Nanobody variants against a cyanobacterial nucleotidyltransferase domain protein

The target is a polymerase beta nucleotidyltransferase domain-containing protein from Cyanophyceae.

Target sequence: MTQLTEERKQEIIAEVLAARANREQFLLEMKQRQQAGLKIAQKCASLLKEKYGVTKVVLFGSLLNYEEITPHSDPDLAVWDLPEKDYFKAIAELDNGQDFEVDLVEVQKAHPYILAAIAQGVEL

Starting nanobody, numbered sequentially along its chain: QLQLVESGGGLVQAGGSLRLSCTASGSARYMGWFRQGPGKEREFVAVINVKNSVTYYVDSVKGRFTISRDNAKNTLYLQMNSLKSEDTAVYYCAAHQGGYSSRLYWGKGTRVTVSS

Backbone model:
């Protein structure tokens, strides 16, 4: 293998620098999405507690770690003591007018795999 | 994607009755009705849990409206009796498929007008 030309070395450096800048911009955007999602999650938790008598709300899933967040990541909320009569109404109200599709998980009905994720979550 | 098609809307005199139908293209865990009156936000009307047939209603329609489902036809009904002018709205069928997603699927709506 012959020595790389100076022009080719500069091309490689430029490609590496562009890739770094693109990743930094992406992580910044994902951190901004995380912050926006956390605000939505807190607003939803307050609504659930105040209007529907929910006793506990835990945020879990991909929004907790900005390195796992994608442009499509949404809040996952585990809820305690949401009356069955109110579930359908509650999920429709969380969907109203928001940029995020908030997912509600009733803890008493959650699959064991989901319970493990909830245990790693943050109480709101 | 779950598809929902409503029918049965129309013009009816106060005190009259109307039956709405909603046919779903697939299975759901909850199916229900919302309505949106002129200049108002969409509001919950009724829901049925498809698995156990338990129903819930907003207080303003209790005793007048009955939600039911034909499992064989995958069709949801809303029987509306003793209609009042305040029941005038576009009625939307909605469904939740279950699992851990809270996604609701919505129909296009069917208009109900109650004349005095």
């Amino acid at each position: 293998m012959t020595q790389l030309t100076e022009e080719r070395k500069q091309e490689i450096i430029a490609e590496v620098l562009a890739a770094r800048a693109n990743r930094e911009q992406f992580l910044l955007e994902m951190k901004q999405r995380q912050q926006a999602g956390l605000k939505i999650a807190q607003k939803c938790a307050s609504l659930l507690k105040e209007k529907y008598g929910v006793t506990k709300v835990v945020l879990f899933g991909s929004l907790l770690n900005y390195e796992e967040i994608t442009p499509h990541s949404d809040p996952d909320l585990a809820v305690w003591d949401l009356p069955e009569k109110d579930y359908f109404k509650a999920i429709a109200e969380l969907d109203n007018g928001q940029d995020f599709e908030v997912d509600l998980v009733e803890v008493q009905k959650a699959h064991p795999y989901i319970l493990a994720a909830i245990a790693q979550g943050v109480e709101l | 994607q779950l598809q929902l098609v409503e029918s049965g809307g129309g013009l009816v005199q106060a005190g009259g009755s109307l039956r709405l139908s909603c046919t779903a293209s697939g299975s759901a865990r909850y199916m229900g009705w919302f309505r949106q009156g002129p200049g108002k936000e969409r509001e919950f009307v009724a829901v049925i849990n498809v698995k156990n047939s338990v129903t819930y209603y907003v207080d303003s329609v209790k005793g007048r409206f009955t939600i039911s489902r034909d499992n064989a036809k995958n069709t949801l009904y809303l029987q509306m009796n003793s209609l009042k002018s305040e029941d005038t709205a576009v009625y939307y069928c909605a469904a939740h498929q279950g699992g851990y997603s809270s996604r609701l699927y919505w129909g296009k709506g069917t208009r109900v007008t109650v004349s005095s």

All structures and binding outcomes here are computed predictions, not measurements.

1. What does N49K do in the binder's CDR2, where N49 hydrogen-bonds to target E84? Result: Predicted binding is much weaker, and the starting nanobody remains the parent sequence. The mutant cannot be placed reliably on the target, so its contacts are unknown. Lysine might seem a natural partner for glutamate, but its longer side chain may not fit here.

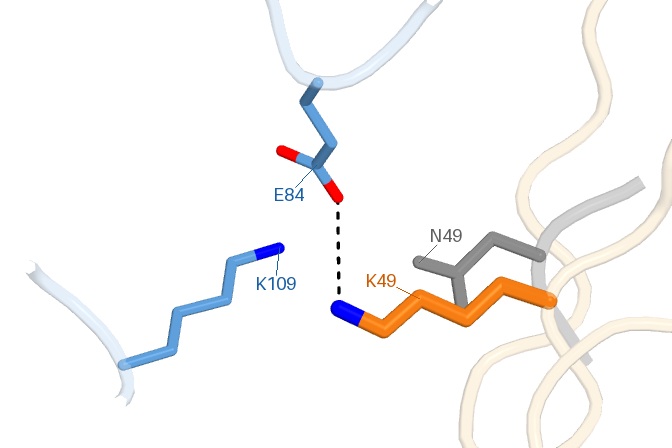
N49K with target E84 and K109, with the old side chain in gray, the new one in orange and target residues in blue. Here and below, any dashes link polar atoms that lie close in one sampled model; some don't hold up in repeat predictions, and the text doesn't count them.

2. Binder T55, toward the end of CDR2, has no lasting contact with the target. Does T55Q matter? Result: Predicted binding is about the same, and the change is not kept. Q55 also stays clear of the target, which probably explains the tolerance. Elsewhere, binder S102 gains a hydrogen bond to the backbone of target V102 and a contact with target L104, without evident benefit.

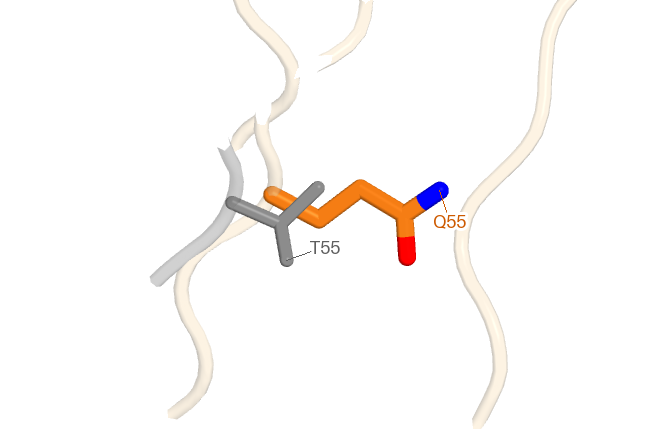
T55Q, with no target residue near enough to be drawn.

3. Next door, binder Y56 rests against E84 and K85 on a target helix. How does Y56S fare? Result: This mutant is a poorer predicted binder and is set aside. Its position on the target is uncertain, but serine is plausibly too small to cover the surface that the ring covers.

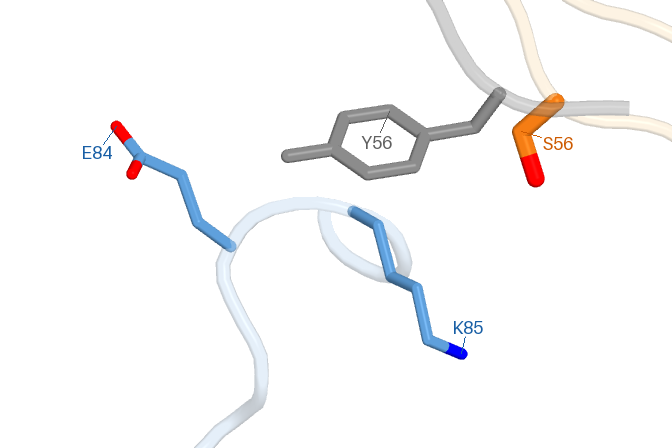
Y56S beside target E84 and K85.

4. In the binder's CDR3, S101 only grazes target D103, while R103 forms a salt bridge with target E101. What follows from S101G/R103F? Result: The pair is predicted to diminish binding and is not carried forward. No dependable model of the complex emerges. Losing the charge pair could be costly, as could loosening the loop with glycine, but the two effects cannot be separated.

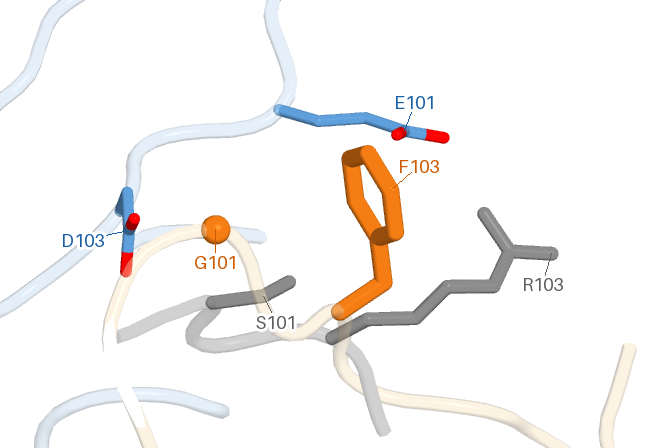
S101G/R103F with target E101 and D103.

5. Binder Y30, in CDR1, lies against target Y87 and F88, and binder Y56 against target E84 and K85. What happens with Y30L/Y56F? Result: Predicted binding is stronger, and this mutant becomes the parent sequence. L30 and F56 keep the same partners, while hydrogen bonds from binder N49 to target E84 and from binder H96 to target Y87 disappear. Less polar side chains may suit this helix face, though the contacts do not clearly explain the gain and neither change can be credited alone.

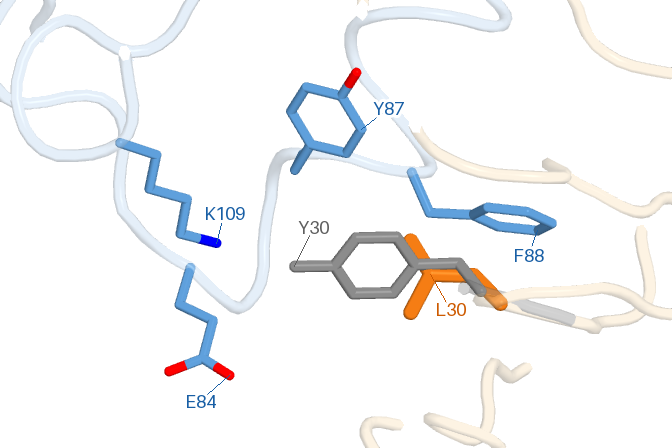
Y30L with target E84, Y87, F88 and K109.

6. At the start of CDR2, binder V47 touches target F88. What is the effect of V47Y? Result: The change is predicted to boost binding and joins the parent sequence. Y47 still meets F88 and adds a hydrogen bond to the backbone of target E84. Tyrosine probably suits the site because its ring preserves the hydrophobic contact while its hydroxyl reaches a polar group that valine cannot use.

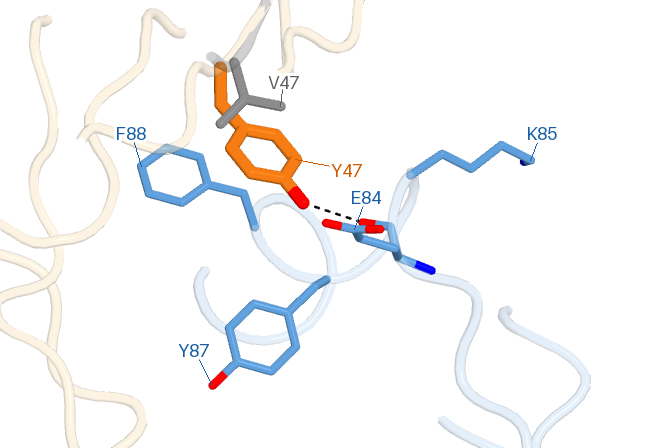
V47Y among target E84, K85, Y87 and F88.

7. In the current parent sequence, CDR3 residue S102 contacts target I91 and hydrogen-bonds to the backbone of target V102 through both its side chain and its backbone. How does S102V compare? Result: The mutant is a better predicted binder and becomes the parent sequence. Binder V102 keeps the bond between the backbones and nestles among target I91, L94, D95 and V102, while the backbone of binder S101 gains a hydrogen bond to target D103. Filling this largely hydrophobic recess appears to be worth more than the serine hydroxyl.

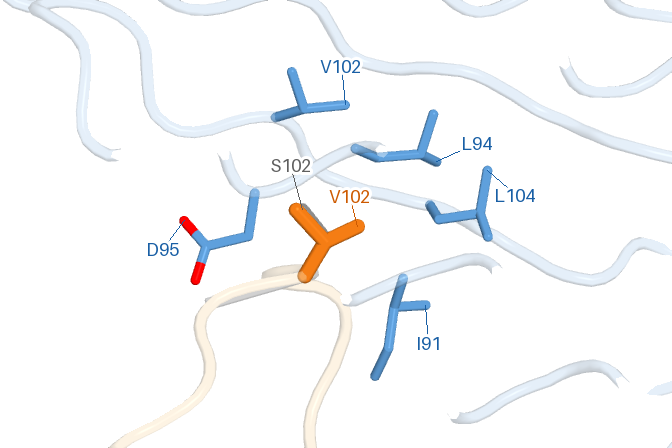
S102V with target I91, L94, D95, V102 and L104.

8. Binder V102 now sits among target I91, L94, D95 and V102. What does V102F do there? Result: Predicted binding is far weaker, so valine stays. The model finds no trustworthy placement for the mutant. Because phenylalanine is also hydrophobic, the likely problem is a ring too large for the recess.

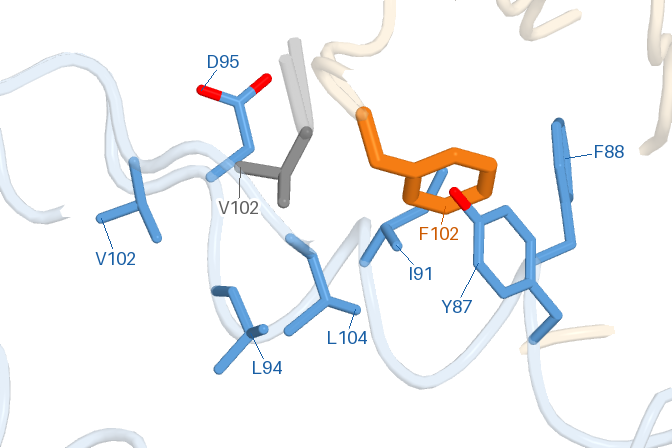
V102F laid onto the parent sequence's pose, with target residues including I91, L94, D95 and V102.

9. Binder F56 leans on target E84 and K85. In CDR3, Y100 touches target D103, V105 and I114, and its backbone hydrogen-bonds to that of target L104. What comes of F56Y/Y100H? Result: Predicted binding is essentially unchanged, and the parent sequence stands. Y56 has the same partners as F56, and H100 keeps all but I114. Unless the changes offset each other, neither the hydroxyl at 56 nor the reach to I114 seems to count for much.

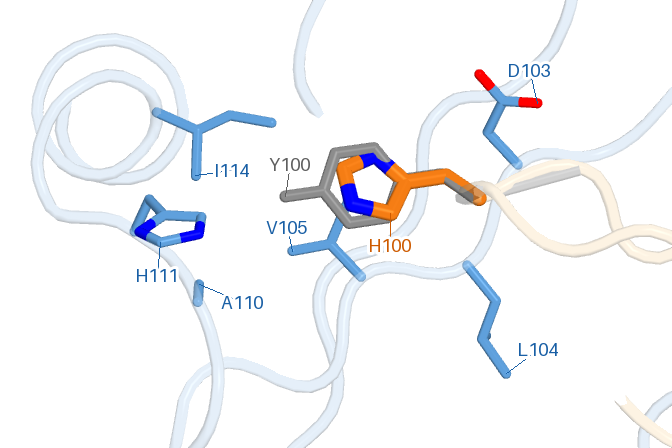
Y100H with target residues including D103, L104, V105 and I114.

10. How does V102I fare, adding one carbon to the binder side chain that contacts target I91, L94, D95 and V102? Result: This is a much poorer predicted binder, and it is dropped. I102 touches target Y87, I91, L104 and E106, and its backbone pairs with target L104 instead of V102. Binder Y47 gains target K85, but binder F56, H96 and Y100 lose target E84, I91 and D103, respectively. Even this small addition appears to push the residue out of the recess and shift the loop along the target strand.

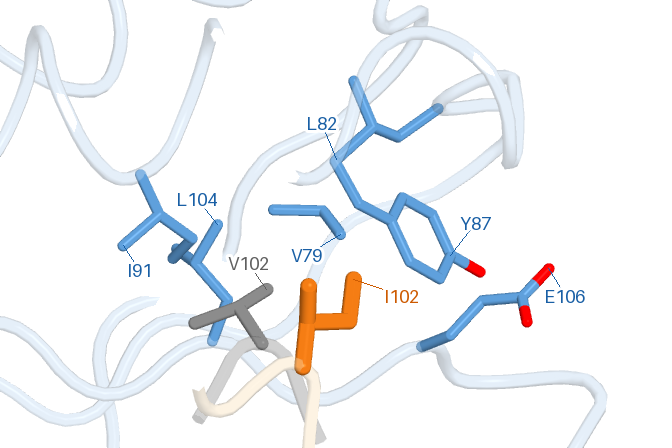
V102I, with the old binder laid onto the new pose, near target residues including Y87, I91, L104 and E106.

11. The ring of binder F56 spans target E84 and K85. What does F56N do? Result: It is predicted to diminish binding sharply, so F56 is retained. N56 reaches only K85. In CDR3, Y100 loses target D103 and S101 loses target E101, while V102 gains target L104 and R103 forms a salt bridge with target E101. Binder R29 also comes close to the similarly charged target K109. Together with Y56S, this suggests that a small polar residue cannot replace a ring lying along the carbon chains of E84 and K85.

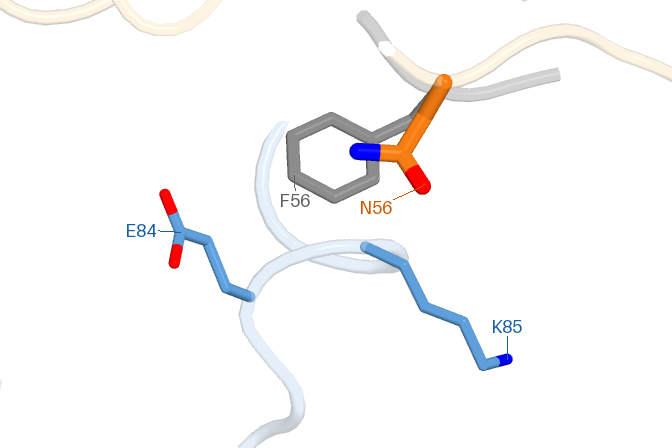
F56N beside target E84 and K85.

12. Binder Y100 contacts target D103, V105 and I114 and pairs its backbone with target L104. What is the effect of Y100S? Result: Predicted binding holds roughly level, and the parent sequence keeps Y100. Serine gives up V105 and I114 but retains the D103 contact and the backbone hydrogen bond. This position probably contributes more through its main chain than through its ring.

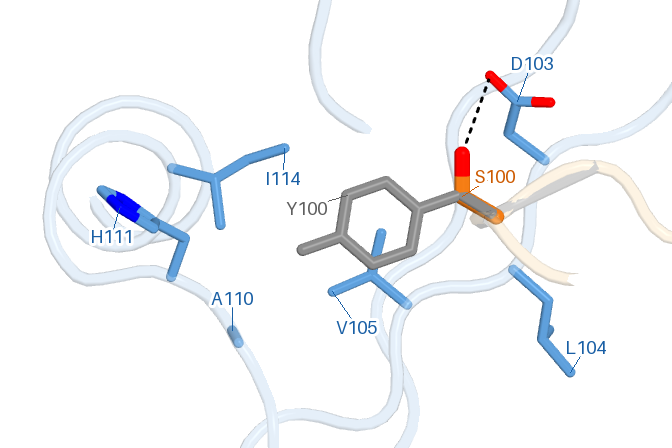
Y100S with target residues including D103, L104, V105 and I114.

13. Binder Y47 touches target F88 and bonds to the backbone of E84, while binder R103 lies against target E101. What happens with Y47V/R103G? Result: Predicted binding is much weaker, and neither change is kept. No reliable bound arrangement is found. Y47V undoes an earlier gain, and glycine may make CDR3 more flexible, but the share of each is unknown.

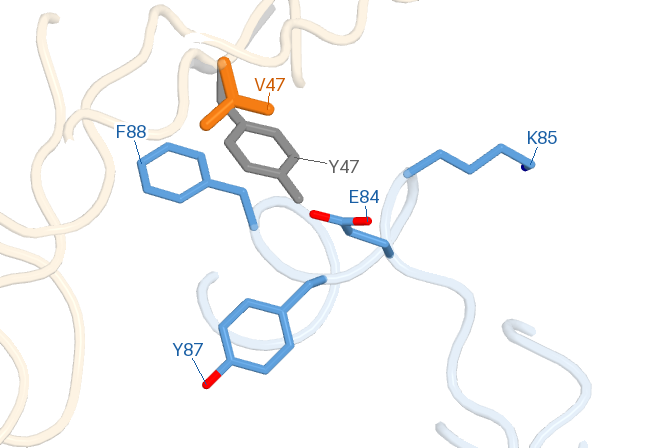
Y47V laid onto the parent sequence's pose, with target E84, K85, Y87 and F88.

14. What about Y47V/V102N, which alters both the tyrosine meeting target E84 and F88 and the valine among target I91, L94, D95 and V102? Result: The mutant is a far poorer predicted binder and is set aside. V47 keeps only F88. N102 touches target I91 and L104 and hydrogen-bonds to target Y87 and the L104 backbone. Binder W106 gains a hydrogen bond to target D95, but binder Y100 loses its hold on target D103 and L104, and S101 its bond to target E101. The new polar contacts apparently fail to make up for those lost, though the cost cannot be assigned to one change.

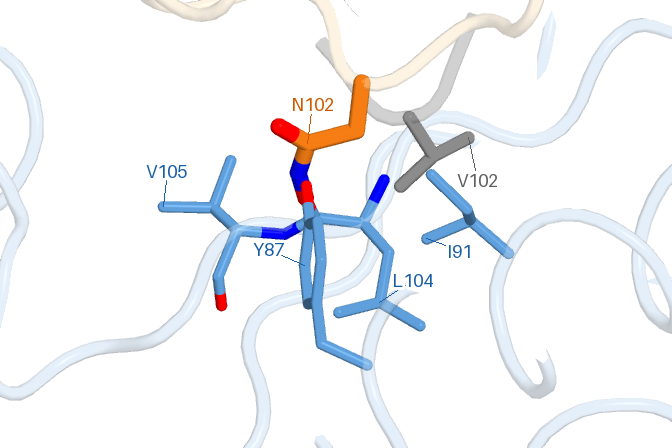
V102N, with the old binder laid onto the new pose, near target Y87, I91, L104 and V105.

15. What does V102Y do to the binder, replacing the valine in the recess lined by target I91, L94, D95 and V102? Result: The change is predicted to diminish binding greatly and is not adopted. Y102 lies against target Y87, I91 and L104, without the backbone bond to target V102. Binder H96 loses target I91 and binder Y100 loses target D103 and L104, although R103 gains a salt bridge with target E101. As with phenylalanine, the ring is probably too bulky.

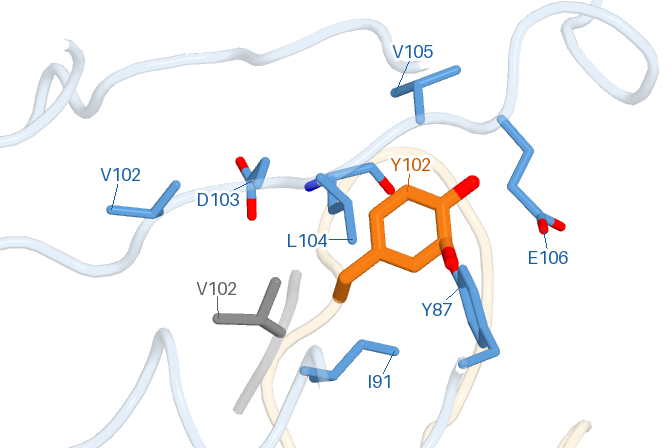
V102Y with target residues including Y87, I91, V102 and L104.

16. Binder S101 touches target E101 and hydrogen-bonds to it and, through its backbone, to target D103. Binder V102 occupies the recess beside target I91 and L94. How does S101Y/V102D fare? Result: Predicted binding is far weaker, leaving the parent sequence in place. The complex cannot be modelled with confidence. Aspartate would put a negative charge in a hydrophobic site near acidic target D95, a plausible penalty, but tyrosine at 101 may contribute too.

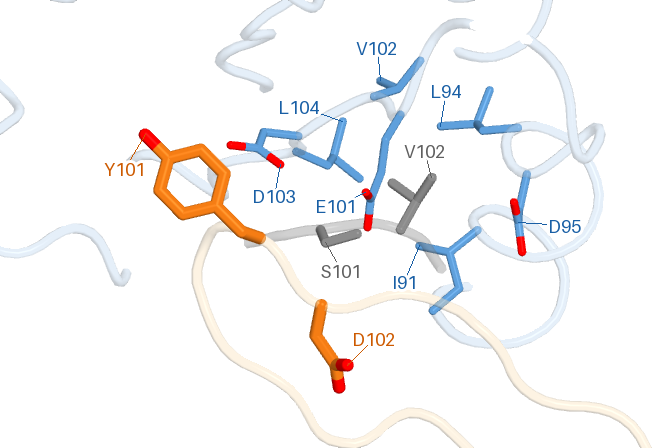
S101Y/V102D laid onto the parent sequence's pose, with target residues including I91, L94, D95, E101 and D103.

17. What follows from Y100L, where the binder's tyrosine meets target D103, V105 and I114 and pairs with the backbone of target L104? Result: There is little difference in predicted binding, and Y100 stays. L100 keeps D103, V105 and the backbone bond. Histidine, serine and leucine all preserve that bond and the D103 contact, which may be why such different side chains are tolerated.

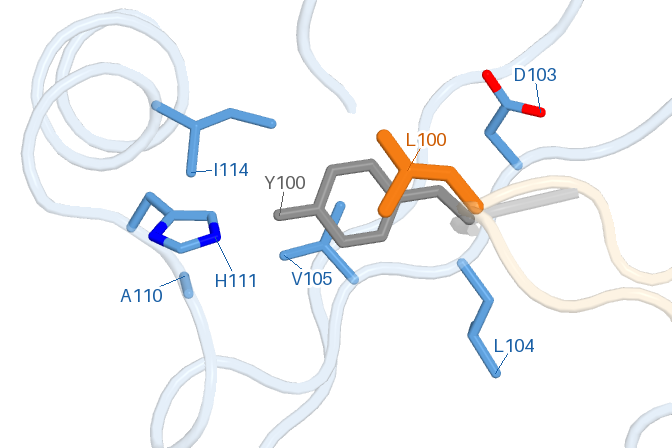
Y100L with target residues including D103, L104, V105 and I114.

18. In CDR1, binder L30 rests on target Y87 and F88. What is the effect of L30W? Result: The mutant is a poorer predicted binder, so leucine is retained. W30 touches the same residues, and the contacts alone do not explain the loss. The large, rigid indole may fit against these rings less comfortably than leucine does.

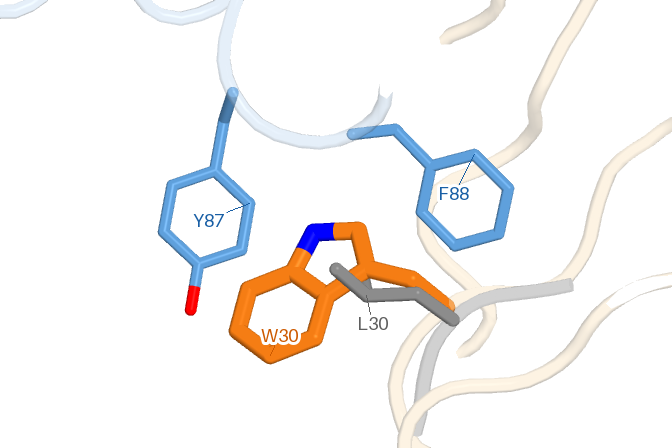
L30W against target Y87 and F88.

The best design overall carries Y30L/V47Y/Y56F/S102V. It is a much better predicted binder than the starting nanobody, and its interface is modelled with confidence.

Final sequence: QLQLVESGGGLVQAGGSLRLSCTASGSARLMGWFRQGPGKEREFVAYINVKNSVTFYVDSVKGRFTISRDNAKNTLYLQMNSLKSEDTAVYYCAAHQGGYSVRLYWGKGTRVTVSS

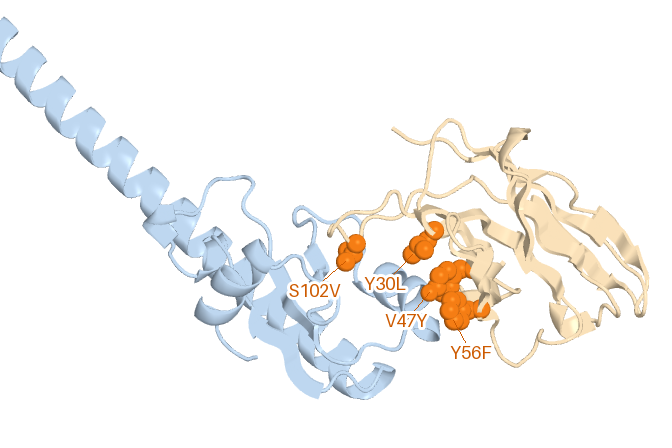
The whole final complex, with the target in pale blue, the binder in pale orange and side chains that differ from the start as orange spheres.

Against this target, the predictions favor a largely hydrophobic surface over the helix that carries F88. Binder L30, F34, F44, Y47, A94 and L104 surround that residue, while binder H96 and W106 cover target I91 and A92. Of these positions, only 30 and 47 are varied here. Leucine is preferred to tryptophan at 30, and tyrosine, which can reach the backbone of target E84, to valine at 47. Binder position 56 favors an aromatic ring, phenylalanine or tyrosine, across target E84 and K85.

The predictions also favor a CDR3 whose backbone pairs with target V102 and L104. Binder position 102 is especially selective: valine does best, apparently filling the recess by target I91 and L94 without displacing the loop. Position 100 accepts varied side chains. Binder S101 and R103 both contact target E101 and are reasonable to keep, although they are changed only in double mutants.

For stronger predicted binding, avoid lysine at binder position 49, small polar residues at 56, and isoleucine or aromatic rings at 102. Asparagine and aspartate at 102 also look unfavorable, with the caution that each appears only alongside another change.